# Reshaping a nanobody against SecB

The target was SecB from Alphaproteobacteria, a chaperone that holds proteins unfolded for export. The site spanned a set of strands, rich in acidic and polar side chains, and the neighbouring helices. The binder was a 117-residue nanobody, numbered sequentially along its chain rather than by an antibody scheme.

Target sequence: MTEDEIVSETPNAAATGNSPKPQEINSTSLIINGQYIKELSFEVPNAPKIFQDLSKATPDIKINVDVQAKNIVENSYEVFLEISANCNVNNEQAFVLDLIYAGVFTLNINSSMLQPTLLVECPKMLFPFARNIIADISRDGGFPPIMLAPVDFDKMYNKEIDKSETGGSKD

Starting nanobody: EVQLVESGGGLVQPGGSLRLSCVGSGRFYRFSVAGWYRQAPGQEPEFLARIISGVITNYADSVKGRFTISRDLAKSTVYLQMDYLKPEDTAVYYCNARRRATGEEAWGQGTQVTVSS

This is the structural model for those sequences.
């Protein structure tokens, strides 16, 4: 009986996973430590009657996207991708969907790149998962699935930076 | 529903410092924009500072360099650190928060700041 198998307990999933450590290239790294649904709600306040109206009219869907980040501990951040969808048919509310999809990121980057990394790159990585969640929940809710178009997170970020540099006068 | 409560106001001598706190109830973390305004009697409300997406800050020119906004999401709190206070800073200070995804907005009741010798 070799103690080595027990003490060096390297047969855990990590040893066999062999996921590459973040490639250290001297100055930058980004690790996704985990991602999760922080909040999901889906409501159909006028069911079942609203489904009769679906065959008669084109749904009007309004999508809003927002991003936030917070520091958890040194170099570790939680990034929130918030997506809100409101659907109306004949000016009646068909559904309301709210999703906050989150990820925890460990960053080793230049401090000048912190904001664009948190508010552009991180949400870009989360977005495909959030898009699929929204498509699935809307379909399971009895509606045609919502297929979100790509979001221009660079544009969102630059708009806020412009306001910051001008003292918010444009708002 | 989110409710905001300011504290930390009071009387201070010119050149002094105060730190205002604004505690948000409920799911305050959903409000991507939080900020501070003030209003002196007979005047329009004045924007002071805001923090956006937890990391981007904006300041009015009148307070830039003297006031610092910060946010602690774990404590559901937004702070306004006010340094080098002047008699002109005398006003009621209000906390504001806005959830950009829905347009929902909340205001605090205000806290009085008085700067006089």
């Amino acid at each position: 009986m070799t103690e080595d198998e027990i003490v060096s307990e390297t047969p855990n999933a990590a040893a066999t996973g062999n996921s590459p450590k973040p490639q250290e290239i001297n100055s930058t790294s980004l690790i996704i430590n985990g991602q999760y649904i922080k909040e999901l709600s889906f409501e159909v306040p006028n069911a079942p009657k609203i489904f009769q109206d679906l065959s008669k009219a084109t749904p009007d869907i309004k999508i809003n996207v927002d991003v936030q980040a917070k520091n958890i501990v040194e170099n570790s951040y939680e990034v929130f991708l918030e997506i809100s969808a409101n659907c109306n048919v004949n000016n009646e509310q068909a559904f309301v969907l709210d999703l906050i999809y989150a990820g925890v990121f460990t960053l080793n980057i230049n401090s000048s790149m912190l904001q664009p990394t948190l508010l552009v790159e991180c949400p870009k990585m989360l977005f495909p998962f959030a898009r699929n969640i929204i498509a699935d929940i809307s379909r399971d809710g009895g509606f045609p699935p919502i297929m979100l178009a790509p979001v221009d997170f660079d544009k969102m970020y630059n708009k806020e930076i412009d306001k910051s540099e001008t003292g918010g006068s444009k708002d | 529903e989110v409710q905001l409560v300011e504290s930390g106001g009071g009387l201070v001598q010119p050149g002094g410092s105060l730190r205002l706190s604004c505690v948000g109830s409920g799911r305050f973390y959903r409000f991507s924009v939080a900020g501070w305004y003030r209003q002196a009697p007979g005047q329009e409300p004045e924007f002071l500072a805001r923090i956006i997406s937890g990391v981007i800050t904006n300041y009015a020119d009148s307070v830039k360099g003297r006031f610092t906004i910060s946010r602690d999401l774990a404590k559901s709190t937004v702070y306004l650190q006010m340094d080098y206070l002047k008699p002109e800073d005398t006003a009621v200070y209000y906390c504001n928060a806005r959830r950009r995804a829905t347009g929902e907005e909340a205001w605090g009741q205000g806290t009085q700041v008085t700067v006089s010798s």

Nothing here was measured; all structures and binding effects are computational predictions. Each design changed the best nanobody so far, called the reference, and was compared with it.

## Design 1: Phe31→Leu + Ser53→Gly

In CDR1, Phe31 only grazed SecB's Gln68. In CDR2, Ser53 hydrogen-bonded to the target backbone at Val67 and Ala69 and lay against Leu119. Relative to the reference, the pair made the predicted interaction much weaker. No reliable pose emerged. Glycine may have loosened the loop, but the two changes could not be separated.

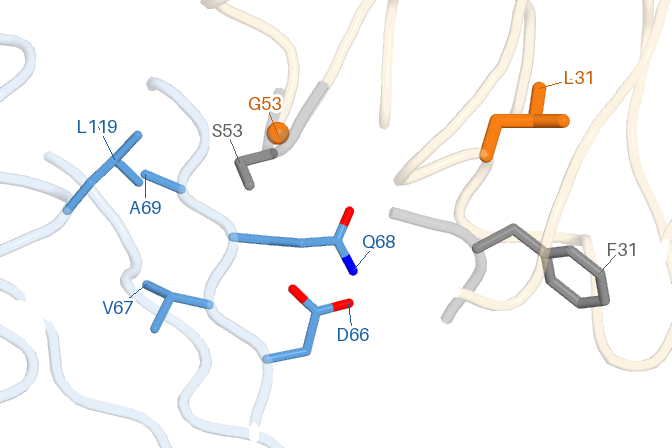
Ser53→Gly + Phe31→Leu overlaid on the reference pose, with old side chains gray, new ones orange, and target residues Asp66 to Ala69 and Leu119 blue. Dashes in these pictures mark polar contacts in a single prediction; the text goes by what most predictions agree on, which may be fewer bonds.

## Design 2: Arg99→Ser

Arg99, in CDR3, formed salt bridges with the target's Glu82 and Asp98. Its replacement was a major predicted setback, and the nanobody could not be placed with confidence. Serine has neither the reach nor the charge to pair with those carboxylates, which probably explains the loss.

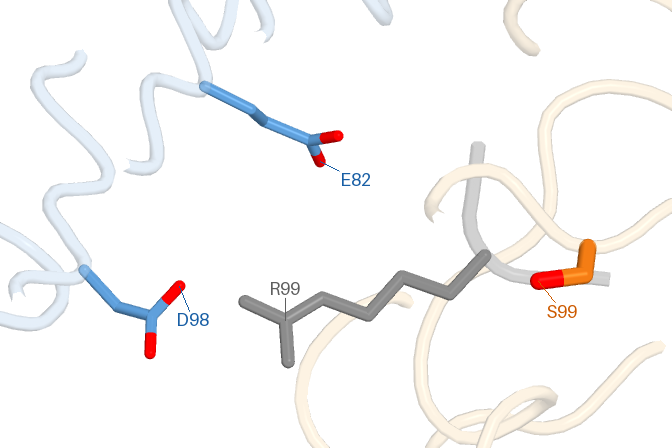
Arg99→Ser with target Glu82 and Asp98.

## Design 3: Phe31→Tyr

This change added a hydroxyl to the ring that brushed SecB's Gln68. When it was modeled, the complex was stabilized, and this became the reference. Tyr31 made no persistent target contact, although the binder's Arg100 gained a hydrogen bond to the target's Val67 backbone. Any benefit was presumably indirect, perhaps through loop conformation.

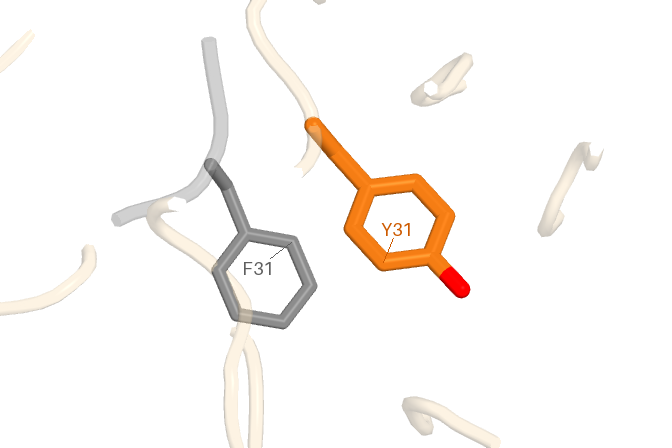
Phe31→Tyr, with no target residue near enough to draw.

## Design 4: Ile52→Arg + Ile56→Asn

Both CDR2 isoleucines faced the target helices, Ile52 against Glu160 and Ile56 against Gln115, Leu119 and Tyr157. Under these changes, predicted affinity fell sharply, with no dependable pose. Arginine might have paired with Glu160, but making both positions polar probably cost too much hydrophobic contact.

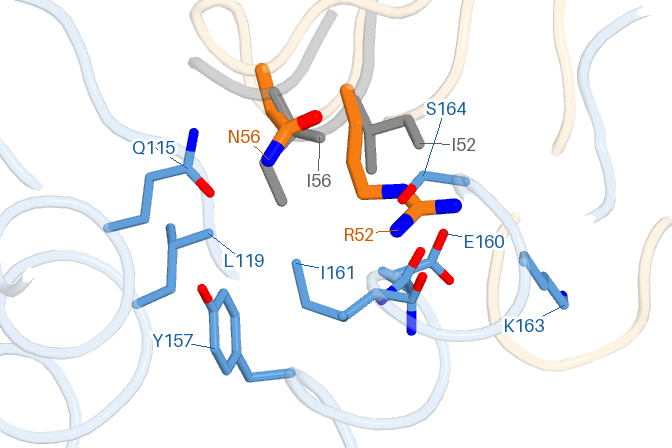
Ile56→Asn + Ile52→Arg overlaid on the reference pose, near target Gln115, Leu119, Tyr157 and Glu160.

## Design 5: Ser53→His

Ser53 bonded to the target backbone at Val67 and Ala69 and touched Gln68 and Leu119. Histidine made the predicted interaction far weaker than the reference's. It kept those bonds and added one to SecB's Asp66, while the binder's Phe47 and Ile52 lost contact with target Gly168 and Glu160. The ring may have been awkward to accommodate, though its own contacts did not explain the drop.

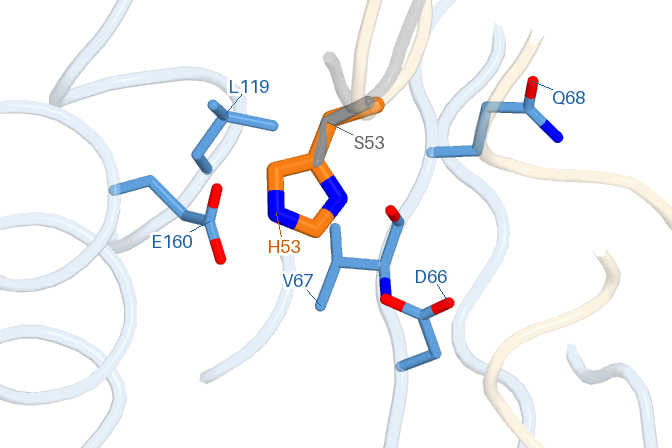
Ser53→His with target Asp66, Val67, Gln68, Leu119 and Glu160.

## Design 6: Ser53→Val + Ile56→Asn

These changes replaced the serine at SecB's strand edge and the isoleucine against its Gln115, Leu119 and Tyr157. The computed result was a large setback, without a trustworthy pose. Valine offers no side-chain hydrogen bond and asparagine suits a greasy surface poorly, so either could have been responsible.

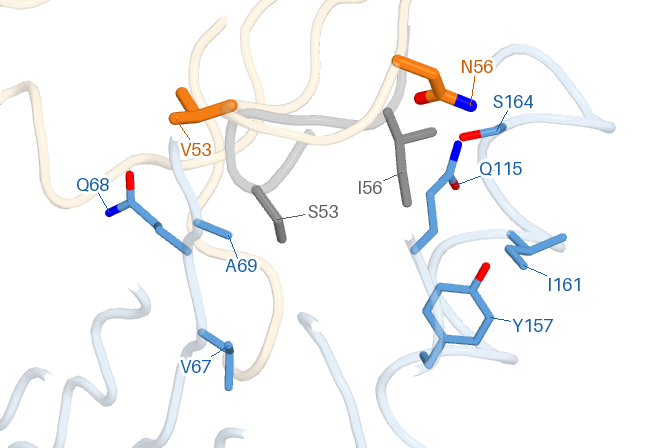
Ile56→Asn + Ser53→Val near target Val67 to Ala69, Gln115, Tyr157 and Ile161.

## Design 7: Ile52→Tyr + Arg100→Ile

Ile52 rested on the target's Glu160, while CDR3's Arg100 formed salt bridges to Asp66 and Glu160 and bonded to the Val67 backbone. When the pair was modeled, stability was essentially unaffected, and the reference stood.

The new isoleucine merely touched Asp66. Tyr52, however, hydrogen-bonded to Asp66 and the Val67 backbone, and the binder's Arg50 picked up a salt bridge to Glu160. Neighbours seemed to have taken over the arginine's duties.

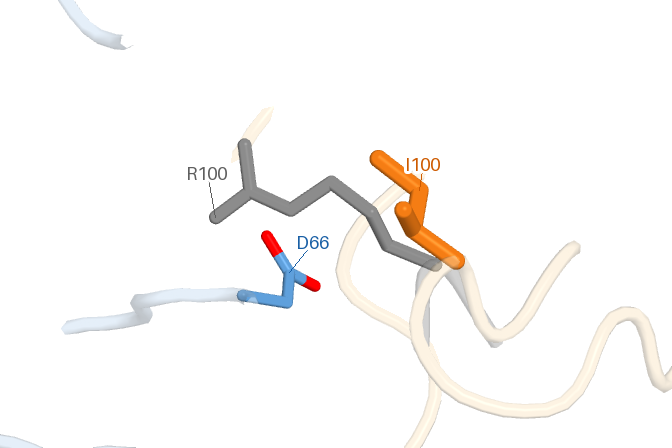
Arg100→Ile beside target Asp66, with the old binder overlaid on the new pose.

## Design 8: Ser53→Val + Ile56→Val

Ser53 held the target's Val67 and Ala69 backbone, and Ile56 covered its Gln115, Leu119 and Tyr157. With two valines, predicted affinity dropped steeply. The pose shifted: Val53 touched only Leu119, and Val56 moved to SecB's Glu160, Ile161 and Ser164. Hydrophobicity alone evidently did not keep CDR2 in register.

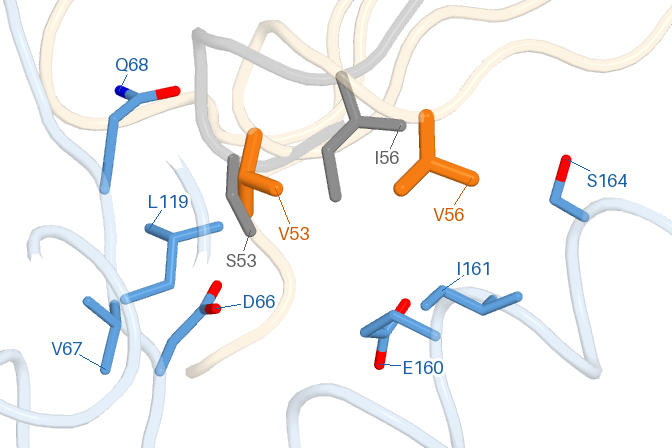
Ser53→Val + Ile56→Val near target Asp66 to Gln68, Leu119, Glu160, Ile161 and Ser164.

## Design 9: Tyr29→Trp + Ser53→Ile

CDR1's Tyr29 hydrogen-bonded to SecB's Glu39, bonded through its backbone to Gln68 and touched the target's Ile100; Ser53 held the strand edge. Together the changes left the predicted interaction much weaker, with no convincing pose. Both removed a hydroxyl and added bulk, and either might have disturbed the fit.

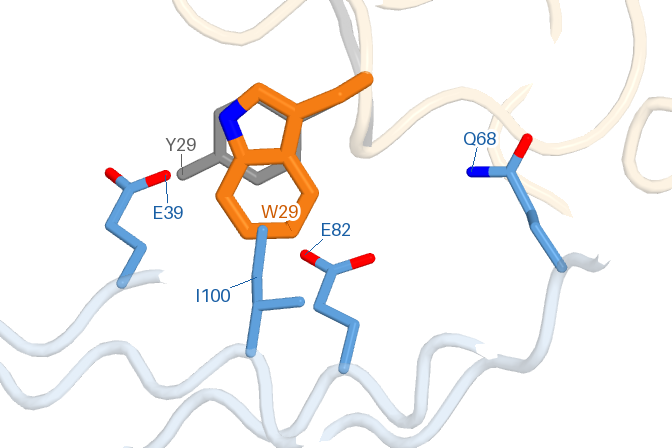
Tyr29→Trp overlaid on the reference pose, with target Glu39, Gln68, Glu82 and Ile100.

## Design 10: Gly54→Ile

Gly54, in the CDR2 turn, made only glancing contact with target Gln68 and Ala69. Isoleucine was a severe predicted setback and gave no reliable placement. Glycine allows backbone angles that a β-branched residue resists, so the turn may have been strained.

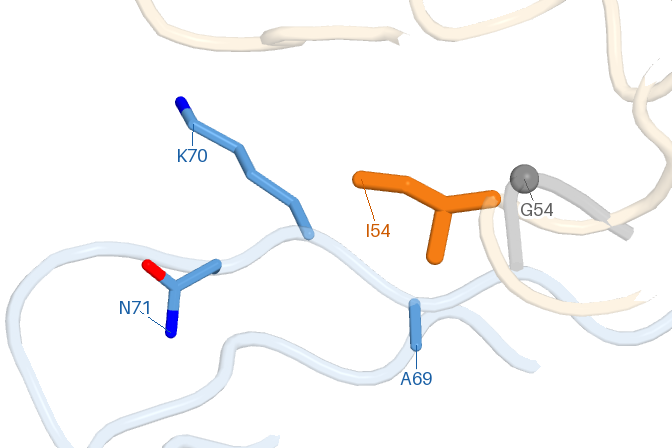
Gly54→Ile with target Ala69, Lys70 and Asn71.

## Design 11: Arg50→Glu + Ser53→Asn

Arg50, in CDR2, hydrogen-bonded to the backbone of SecB's Gly167, and Ser53 to that of Val67 and Ala69. When these changes were modeled, the complex was stabilized, and both entered the reference.

Glu50 had no lasting target contact. Asn53 kept the backbone bonds, added a hydrogen bond to Asp66 and nestled against Val67 and Leu119, while the binder's Ile56 gained contact with Glu160. Histidine had made the same contacts at position 53, so the amide's smaller size may have mattered. The charge reversal at position 50 could equally have contributed.

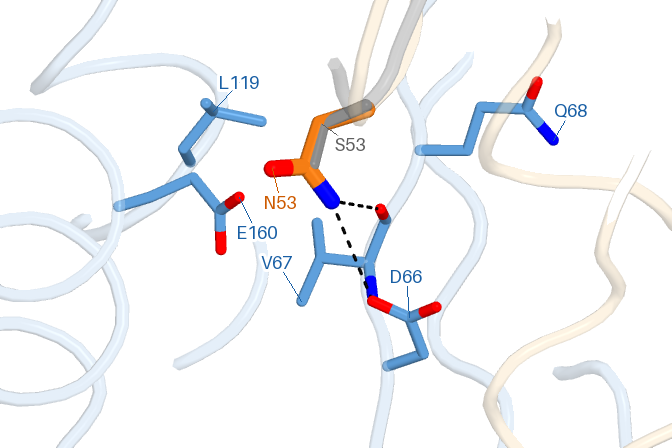
Ser53→Asn with target Asp66, Val67, Gln68, Leu119 and Glu160.

## Design 12: Val55→Met

CDR2's Val55 lay against the target's Gln115 and Leu119, with a backbone hydrogen bond to Gln115. Under this change, predicted affinity went up, and it was carried forward. Met55 kept those contacts and also reached SecB's Ala69, Leu114 and Leu118. Its longer, flexible side chain apparently filled a hydrophobic recess between strand and helix.

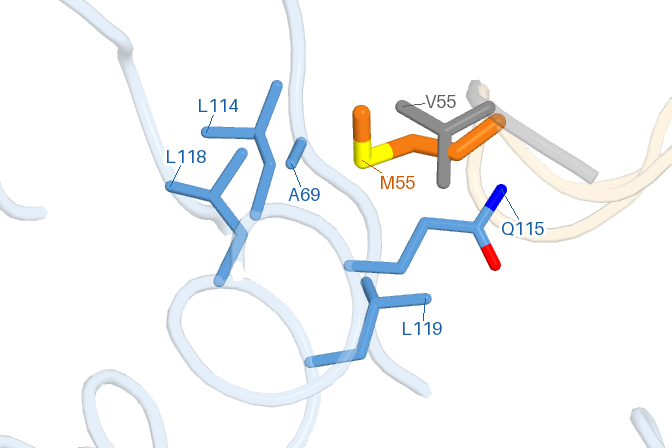
Val55→Met with target Ala69, Leu114, Gln115, Leu118 and Leu119.

## Design 13: Gly54→Ile

In the current reference, Gly54 just skimmed SecB's Ala69. Isoleucine made the predicted interaction far weaker. It did settle against Ala69, but the adjacent Asn53 lost its bond to target Asp66 and its side-chain contact with Val67. As in design 10, the likely trouble was distortion of the turn.

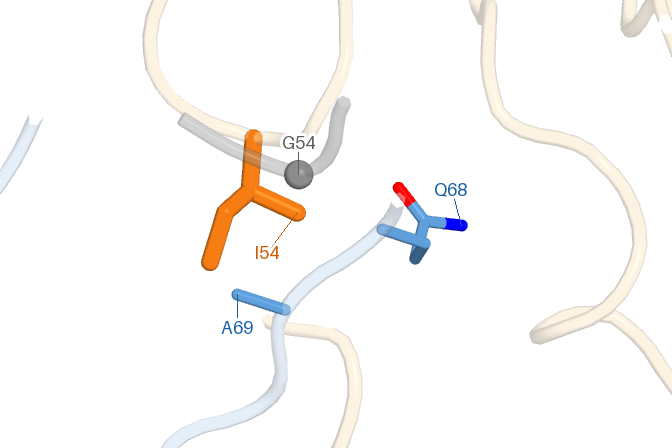
Gly54→Ile with target Gln68 and Ala69.

## Design 14: Tyr29→Arg

Tyr29 now lay against the target's Lys38, Glu39 and Phe80, still hydrogen-bonded to Glu39. Arginine was a large predicted setback. It formed a salt bridge with Glu39 and touched SecB's Ile100, and the binder's Arg27 and Arg30 gained salt bridges to target Asp98. The contacts with Lys38 and Phe80 vanished, however, suggesting that extra charge pairs could not replace the ring's fit.

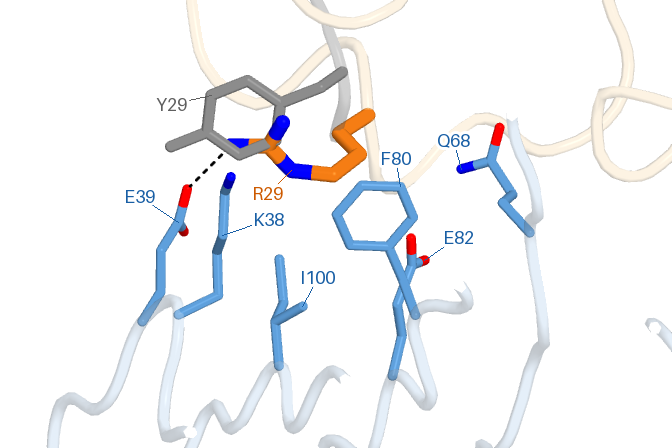
Tyr29→Arg with target Lys38, Glu39, Gln68, Phe80, Glu82 and Ile100.

## Design 15: Arg30→Lys + Ile56→Asn

CDR1's Arg30 formed a salt bridge with SecB's Glu39, and Ile56 covered its Leu119, Tyr157, Glu160 and Ile161. When the pair was modeled, the complex was strongly destabilized and its pose became uncertain. Lysine preserved the charge, so asparagine was the likelier cause, though it was not tested alone.

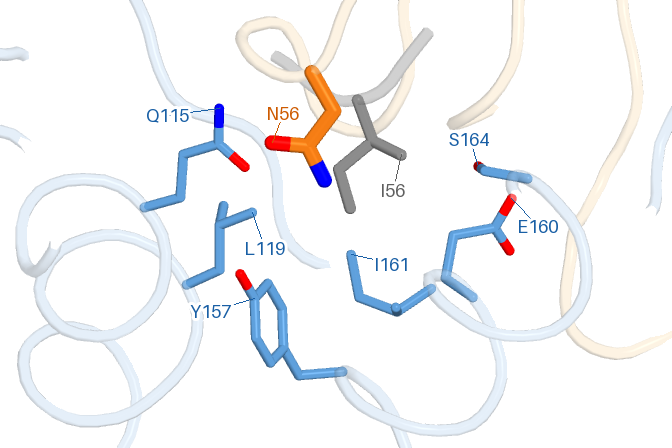
Ile56→Asn near target Gln115, Leu119, Tyr157, Glu160, Ile161 and Ser164.

## Design 16: Tyr31→His + Ile52→Val

Tyr31 lay at the fringe of the target's Gln68, and Ile52 rested on Glu160. Under these changes, predicted affinity went down. His31 remained peripheral, Val52 hardly reached Glu160, and the binder's Asn53 no longer pressed against target Val67. Smaller side chains may have loosened the loops, but neither change could be singled out.

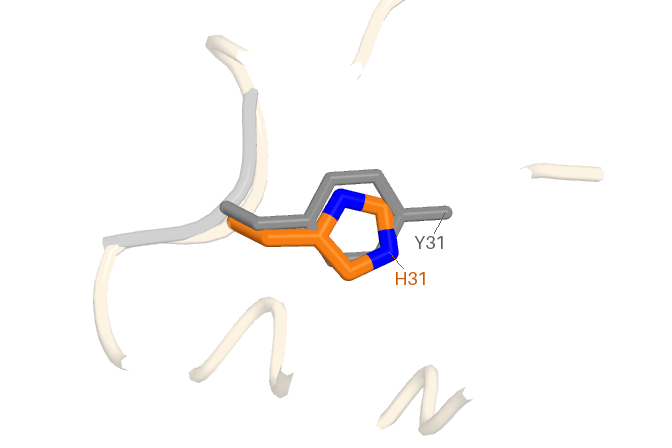
Tyr31→His, with no target residue within drawing range.

## Design 17: Ile56→Thr

This change altered only the isoleucine covering target Leu119, Tyr157, Glu160 and Ile161. Relative to the reference, the predicted interaction was much weaker. Thr56 merely brushed SecB's Gln115, Glu160, Ile161 and Ser164. Threonine kept the β-branch, so the missing nonpolar bulk was the probable cause.

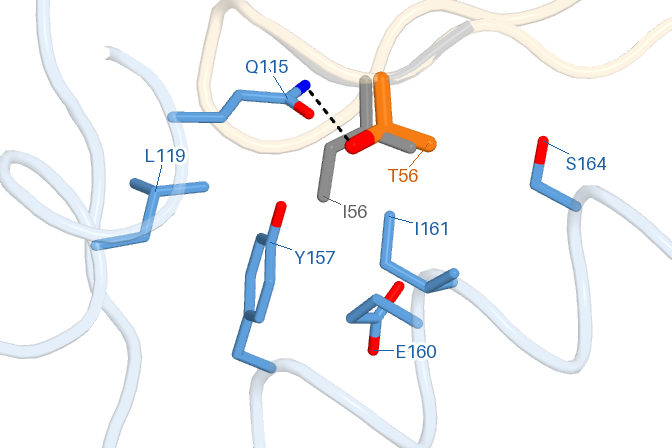
Ile56→Thr near target Gln115, Leu119, Tyr157, Glu160, Ile161 and Ser164.

## Design 18: Ile56→Pro

Proline replaced the same isoleucine on SecB's helical patch. It was a major predicted setback. Pro56 contacted only target Gln115, the binder's Met55 moved onto Tyr157 and Glu160, and Asn53 lost its bonds to Asp66 and Val67. The ring probably both uncovered the patch and bent CDR2.

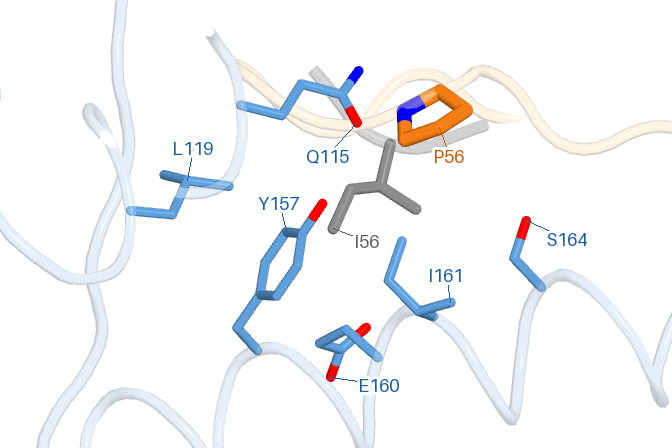
Ile56→Pro near target Gln115, Leu119, Tyr157, Glu160, Ile161 and Ser164.

## What SecB wants from a binder

The best nanobody was design 12, carrying Phe31→Tyr + Arg50→Glu + Ser53→Asn + Val55→Met. It was predicted to bind far better than the start, with a confidently modeled interface.

Final nanobody: EVQLVESGGGLVQPGGSLRLSCVGSGRFYRYSVAGWYRQAPGQEPEFLAEIINGMITNYADSVKGRFTISRDLAKSTVYLQMDYLKPEDTAVYYCNARRRATGEEAWGQGTQVTVSS

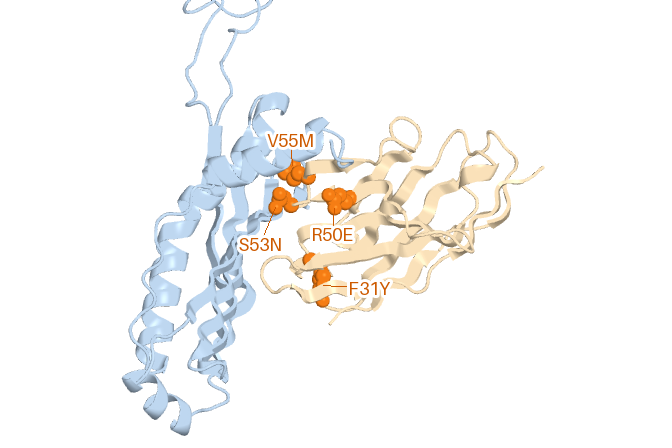
The final complex, with SecB pale blue, the nanobody pale orange and the changed side chains as orange spheres.

The predictions favored a CDR2 bridging SecB's strand edge and helices. That meant a compact polar residue at binder position 53 to bond with target Asp66 and the Val67 backbone, glycine at 54, methionine at 55 reaching Leu114 and Leu118, and isoleucine at 56 over Leu119, Tyr157 and Ile161.

On the strands, they favored the binder's Tyr29 against target Lys38, Glu39 and Phe80, and its Arg99 paired with Glu82. The binder's Arg27 and Arg30 also engaged Glu39. Its Arg100 served target Asp66 and Glu160, but appeared replaceable when Tyr52 came with the change. Tyrosine was preferred at binder position 31 despite little direct contact.

The models argued against smaller or polar residues at binder position 56, isoleucine at 54, and removing the charge at 99. Histidine at 53 also fared badly, as did every combination placing a nonpolar residue there. Added hydrogen bonds and salt bridges did not rescue designs that gave up close packing elsewhere.